# A helical minibinder against a Neisseriaceae SMI1/KNR4 protein

The binder covered a largely acidic surface of its target, an SMI1/KNR4 family protein from Neisseriaceae, where several loops lay between helices and tyrosines interrupted the carboxylates. All structures and effects on binding here were computed predictions, not measurements.

Target sequence: MDLIERIRRFFAENEIGETAGTPDTPQDVADIGQMLNLRPNPLYQKIISEFGPCYLGLELYARHRPDDGVIIQTQWFRQAAQDAGLSGYEHFLAIADNGSGDKILLGADSNELFLFAHDSGEILPLAQEYGCAGTLDGLIGEYLEEEENRNGKEDKDAQAV

Starting binder, 84 residues: MSRQERELAELEAELRALKDELYKLVVGDEELRPKFNKSALKFRQRAHRASRAGPESYAEIQEEFEEIYDEFKEILREARKKRQ

Backbone model:
Amino acid sequence: MDLIERIRRFFAENEIGETAGTPDTPQDVADIGQMLNLRPNPLYQKIISEFGPCYLGLELYARHRPDDGVIIQTQWFRQAAQDAGLSGYEHFLAIADNGSGDKILLGADSNELFLFAHDSGEILPLAQEYGCAGTLDGLIGEYLEEEENRNGKEDKDAQAV
Amino acid sequence: MSRQERELAELEAELRALKDELYKLVVGDEELRPKFNKSALKFRQRAHRASRAGPESYAEIQEEFEEIYDEFKEILREARKKRQ
């Protein structure tokens, strides 16, 4: 099943009150690439275009929300990366954070996620740091499966009706 | 606010403070940092769910927070041992 279709069903059917945000407009999405001089990841673009700012295991920044949005958050990341003496970071968007000040990074050419560890000034593969799927689609898939299993206190016998 | 809601919020706040302390303690520790990050992500996901949940879920959420608390305390114990 296509991941976007799976997300759409989750927001339509989940019982925990998760909802999509207001979709980013085509101009909102265009602003991200233009203002940051980069190519946004295609899956990320699809997600914010249809669902806007939303929670899918991570609280995803969209154009304007939360926390002033993905452009502002990426600019903060770039300043911190420059201050740490890093190179090769300009292609990353900071699409979320870990709640501890670290940014979760995504480039355009793969769905692999990275962590900017702000105290050490390092960019590290998310899979190694979290012991998880380590990709945007993988992390979202794990979240959706966990929420489906949690609601699965309605076992198959109860749901067979 | 019910008593159960207050107790849950207090546990969440305690977890958040412990998470902030642990983050600093495991900086540069290649063994403990991934363990901490995994538990901290679990905490963030559970805290998000707690913000959406109704009273029927509070006991389950409290149990999940207590599990994460135990994980954080074990990491804290290991981190302090290494500093000695």

The binder's second helix made most of the contacts, flanked by the first and third. Each variant was built on the working design, the best so far, and compared with it. Mutations were always in the binder.

## Along the second helix

The first variant changed Arg33 to Leu, Gln45 to Arg and Arg52 to Leu. The arginines had formed salt bridges with target Glu129 and Glu18, respectively, and Gln45 had hydrogen-bonded to the backbone of target Gly57. Predicted affinity was lower, and no reliable binding mode emerged. Losing two salt bridges at once may have been costly.

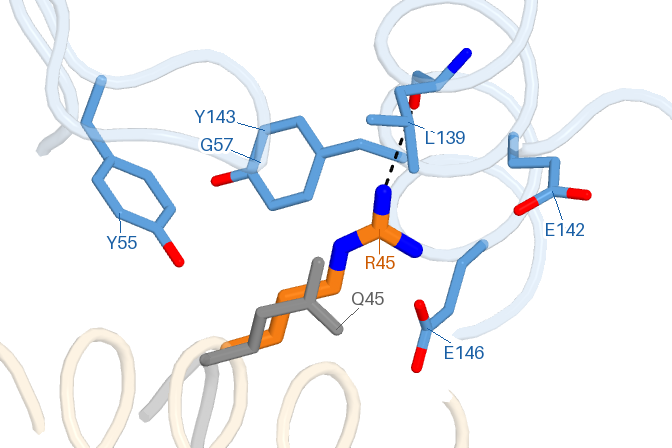
Gln45 to Arg near target Gly57, Tyr143 and Glu146, with the old side chain gray, the new one orange and target residues blue. Each close-up shows one of several predicted models, with close polar atoms joined by dashes; some don't hold up in repeat predictions, and the text doesn't count them.

Next came Lys24 to Glu and His48 to Arg. Lys24 had no steady partner, whereas His48 hydrogen-bonded to target Glu18 and rested against Tyr55. The pair was expected to reduce affinity. The binder could not be placed with confidence, leaving the cause unclear.

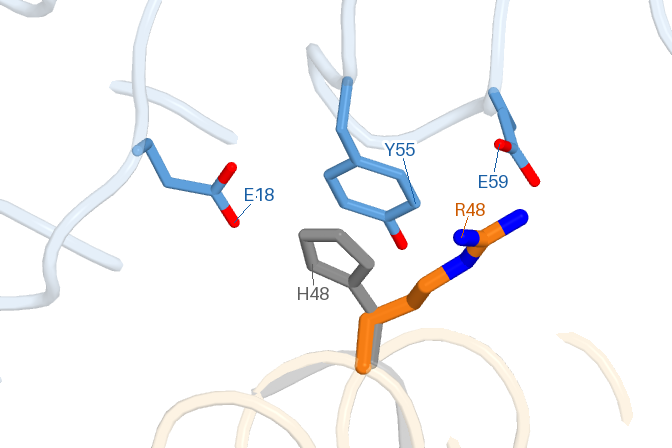
His48 to Arg, overlaid on the earlier pose, with target Glu18, Tyr55 and Glu59.

Another variant combined Leu41 to Ala, Arg49 to Lys and Glu64 to Ala. Leu41 had packed against target Tyr130, while Arg49 lay against target Arg150 and Glu64 formed a salt bridge with it. Predicted affinity was much lower, with no dependable pose. The alanines removed both a hydrophobic contact and a charge pair, either of which could have mattered.

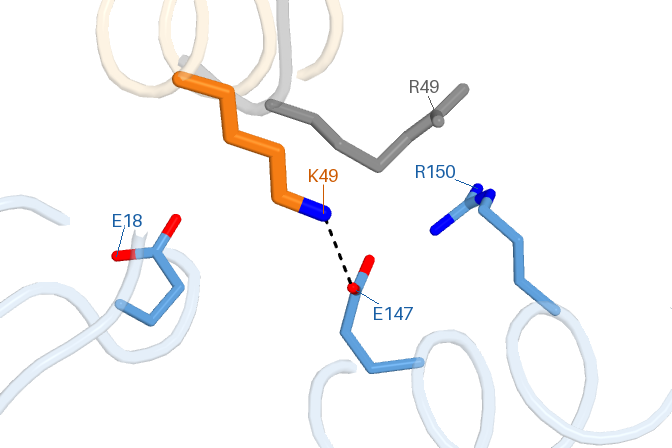
Arg49 to Lys beside target Glu18, Glu147 and Arg150.

Arg49 to Ala was then paired with Arg52 to Leu, removing one arginine from beside target Arg150 and another from its salt bridge with Glu18. This was expected to enhance affinity, and it became the working design. Ala49 made no steady contact, and Leu52 packed against target Ile16 and Glu18. Binder Arg46 switched from target Glu146 to Glu147, and binder Asn37 lost one hydrogen bond to Glu129. The new hydrophobic contact plausibly helped, perhaps along with reduced repulsion.

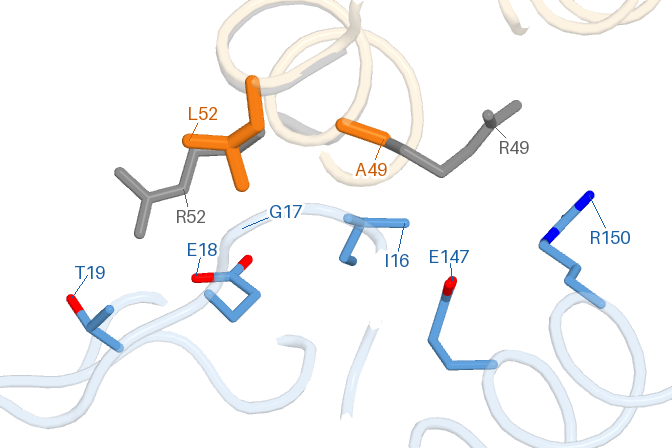
Arg52 to Leu and Arg49 to Ala, with target Ile16, Glu18, Glu147 and Arg150.

## Around target Gln128 and Glu129

Pro34 to Val came with Arg46 to Ala. The proline had only grazed target Gln128 and Glu129, while the arginine paired with Glu147 and lay against Arg150. Predicted affinity was far lower, and the complex was uncertain. Loss of the salt bridge was one possible cause.

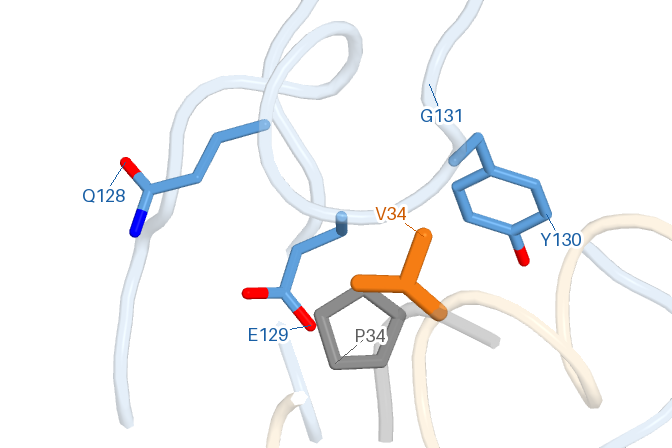
Pro34 to Val near target Gln128, Glu129 and Tyr130.

The same Pro34 to Val mutation was next joined by Gly28 to Pro, at a loop position with no steady target contact. Predicted affinity was higher, and both were kept. Val34 packed against target Glu129, and binder Lys38 gained contact with Tyr130. Pro28 still had no partner, though it may have stiffened the loop. Since valine was accommodated here, the preceding loss more likely came from removing Arg46.

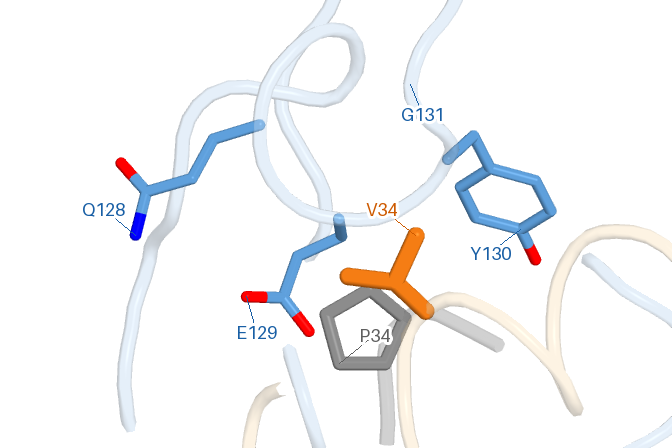
Pro34 to Val with target Glu129, Tyr130 and Gly131.

Glu30, which only brushed target Gln128, was mutated to Gln on its own. The change was expected to enhance affinity and was carried forward. Gln30 packed against Gln128, probably because a neutral amide could approach this acidic region more easily than a carboxylate.

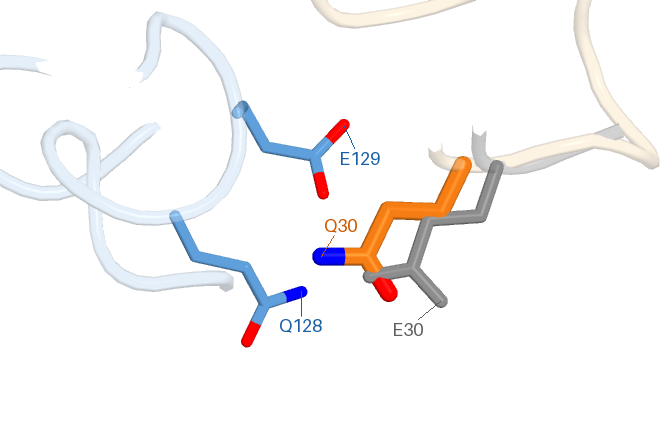
Glu30 to Gln beside target Gln128 and Glu129.

## The acidic loops and the central contacts

The next variant made three mutations: Tyr23 to Lys, Ala49 to Arg and Gly54 to Lys. Tyr23 had packed against target Ser100, Asp102, His118 and Asp119, hydrogen-bonding to Asp102 and His118; the other two lacked steady partners. Predicted affinity was higher, making this the working design.

Lys23 kept the Ser100 contact and bridged both aspartates, and binder Val27 settled against Asp119. Arg49 took over target Glu147 from binder Arg46, despite the nearby Arg150, while Lys54 made no steady contact. A cation between two carboxylates seemed the likeliest benefit, since gains had now accompanied both removing and restoring Arg49.

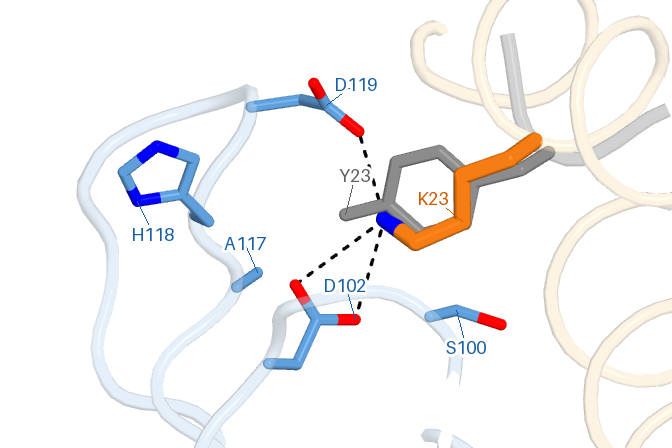
Tyr23 to Lys among target Ser100, Asp102, His118 and Asp119.

Arg33 to His, Asn37 to Ile and Gln45 to Arg followed. Arg33 had paired with target Glu129, Asn37 had bonded to that residue's backbone and touched Tyr130, and Gln45 had bonded to Gly57. The combination was expected to reduce affinity sharply and gave no trustworthy pose. Histidine is short and mostly neutral, and isoleucine's side chain cannot hydrogen-bond, so both polar links to Glu129 were probably compromised.

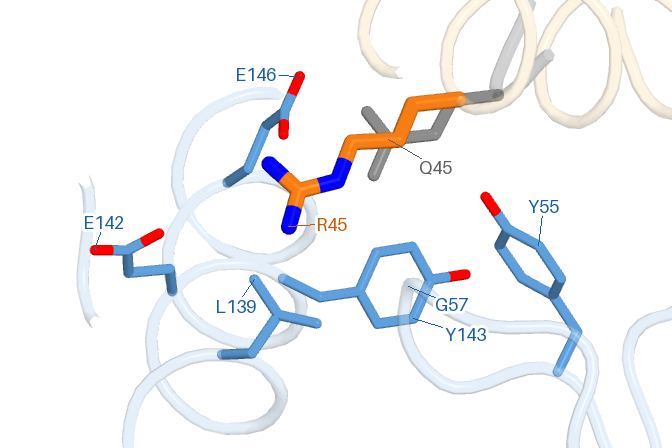
Gln45 to Arg near target Tyr55, Gly57, Tyr143 and Glu146.

Arg44 to Tyr was tested with Arg49 to Lys. Arg44 had formed salt bridges with target Glu59 and Asp97 and packed along Asp97 to Gly99, while Arg49 paired with Glu147. Predicted affinity was essentially unchanged, so the working design stayed. Tyr44 packed against target Tyr55, Leu58, Asn98 and Gly99 and bonded to the Glu59 backbone; Lys49 remained near Arg150 without a salt bridge. Aromatic packing may have offset the lost charge pairs.

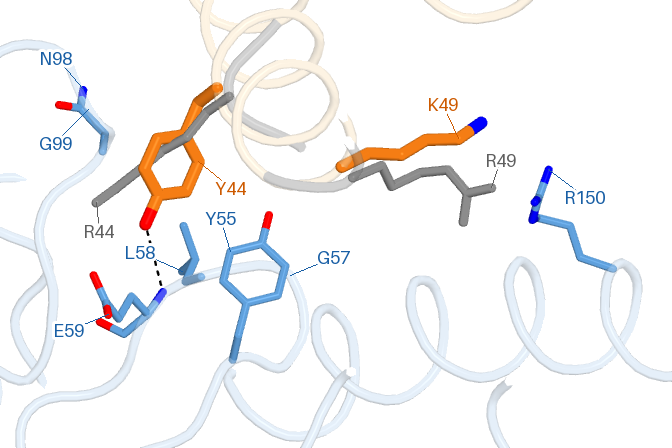
Arg44 to Tyr and Arg49 to Lys, with target Tyr55, Leu58, Glu59 and Arg150.

Four mutations then came together: Asp29 to Ser, Arg44 to Gly, Gln45 to Arg and His48 to Lys. Asp29 had no steady partner. Arg44 had bridged target Glu59 and Asp97, Gln45 had bonded to Gly57, and His48 had touched Glu18 and Tyr55. The set was expected to enhance affinity, and all four were kept.

Arg45 retained the Gly57 backbone bond, packed against target Tyr143 and paired with Glu146. Lys48 lay on Tyr55 and took over Glu59, while Gly44 scarcely reached Tyr55 and Ser29 remained free. Binder Lys19 lost its bond to target Ser100, and Leu52 its contact with Glu18. The new salt bridges probably outweighed these losses. Both earlier Arg45 variants had also replaced Arg33, which suggested that Arg45 had not been their problem.

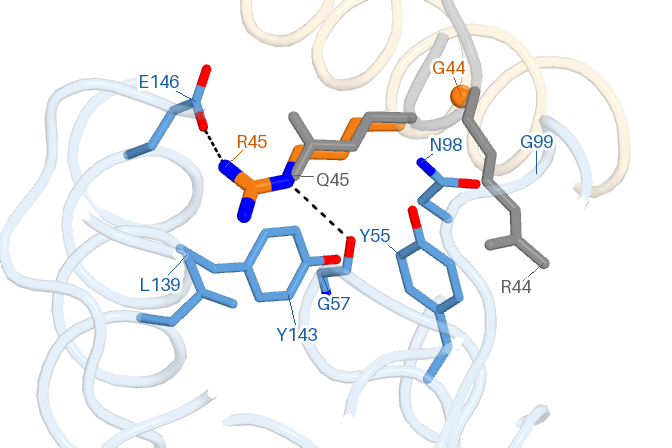
Gln45 to Arg and Arg44 to Gly, with target Tyr55, Gly57, Tyr143 and Glu146.

## The first helix and the faces of Tyr130 and Tyr55

Lys19 to Glu was combined with Leu41 to Phe. The lysine had hydrogen-bonded to the backbone of target Gly99, and the leucine had rested on Tyr130. Predicted affinity was much lower, and the binder's placement was unreliable. Glutamate could not donate that hydrogen bond, and phenylalanine may have been too bulky.

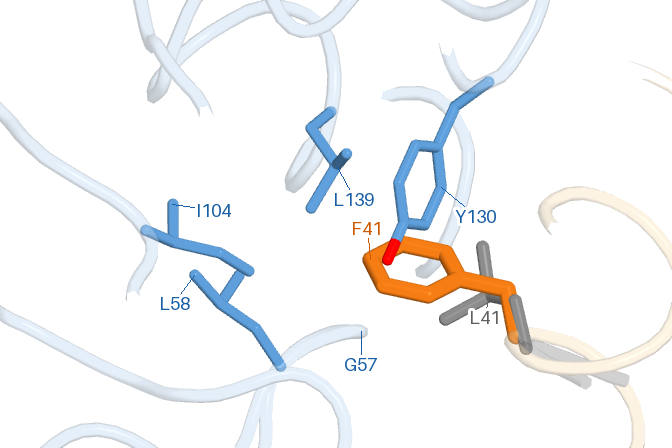
Leu41 to Phe near target Leu58, Ile104, Tyr130 and Leu139.

Lys19 to Glu was also tried with Arg45 to Asn, altering the contact with target Gly99 and those with Gly57, Tyr143 and Glu146. This was expected to reduce affinity greatly. The binder shifted: Glu19 only skimmed target Ser100, Asn45 lay against Tyr55 and Glu59, and binder Leu41 met Asn98. Binder Lys23 lost Ser100 and both aspartates. Removing two cations from this acidic interface likely loosened its register.

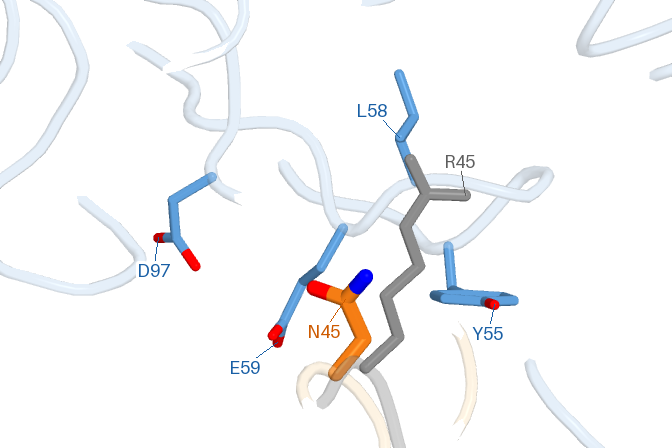
Arg45 to Asn, with the old binder overlaid on the new pose, near target Tyr55, Glu59 and Asp97.

In another variant, Lys23 to Glu accompanied Leu52 to Asn. Lys23 had bridged target Asp102 and Asp119, and Leu52 had packed against Ile16. Predicted affinity was far lower. Neither new residue held a steady contact, and binder Lys19, Gln30 and Lys38 lost target Gly99, Gln128 and Gly131, respectively. The aspartates presumably repelled Glu23, and asparagine was a poor partner for isoleucine.

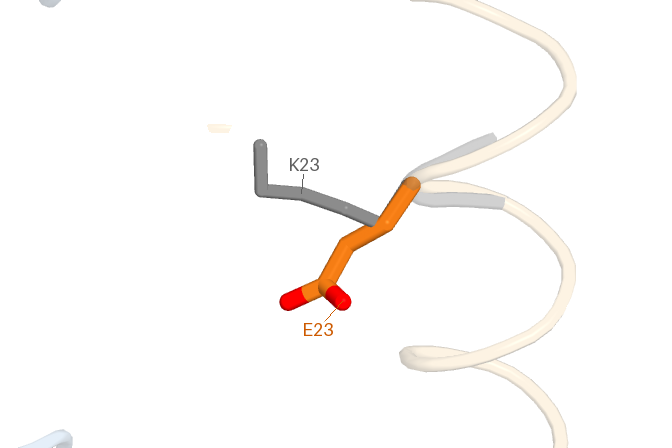
Lys23 to Glu, with the old binder overlaid on the new pose and no target residue close enough to draw.

Arg33 to Leu and Lys48 to Glu replaced the partners of target Glu129 and of Tyr55 and Glu59, respectively. They were expected to reduce affinity severely, and no credible pose was found. One salt bridge was presumably lost and the other turned into a repulsion.

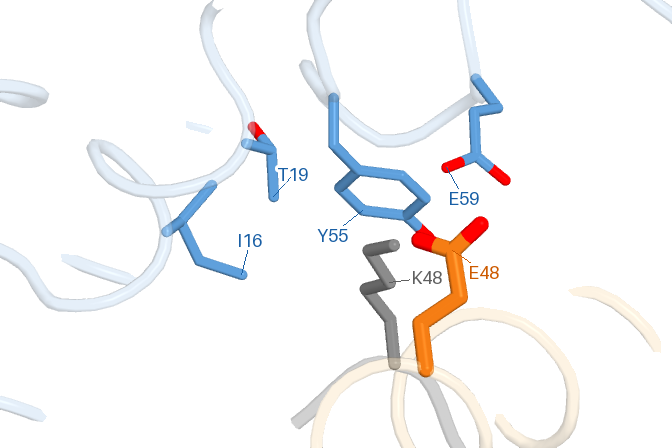
Lys48 to Glu, overlaid on the earlier pose, near target Tyr55 and Glu59.

## The interface as a whole

The best design was the one completed by Ser29, Gly44, Arg45 and Lys48. Its modelled interface was confident, and its predicted affinity was far higher than that of the starting binder.

Its sequence: MSRQERELAELEAELRALKDELKKLVVPSQELRVKFNKSALKFGRRAKRASLAKPESYAEIQEEFEEIYDEFKEILREARKKRQ

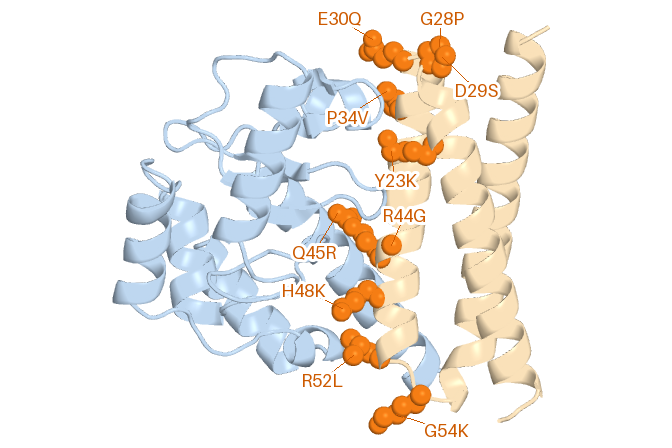
The final complex, with the target pale blue, the binder pale orange and side chains that differ from the start as orange spheres.

The predictions favored long, positive binder side chains facing the target's carboxylates: Lys23 at Asp102 and Asp119, Arg33 at Glu129, Arg45 and Arg46 at Glu146, and Lys48 at Glu59. They also favored keeping binder Lys19 and Asn37 as hydrogen-bonding partners for the target backbone at Gly99 and Glu129. Aliphatic side chains suited the packing sites, with Val34 on target Glu129, Leu41 on Tyr130 and Leu52 on Ile16, and neutral Gln30 suited target Gln128. Binder positions 44 and 49 appeared more tolerant.

The predictions disfavored glutamate at binder positions 19, 23 and 48, replacing Arg33 or Arg46, shrinking or enlarging Leu41, and asparagine at 45 or 52. Only Gln30 was tested alone, so the other preferences remained inferences from combined mutations.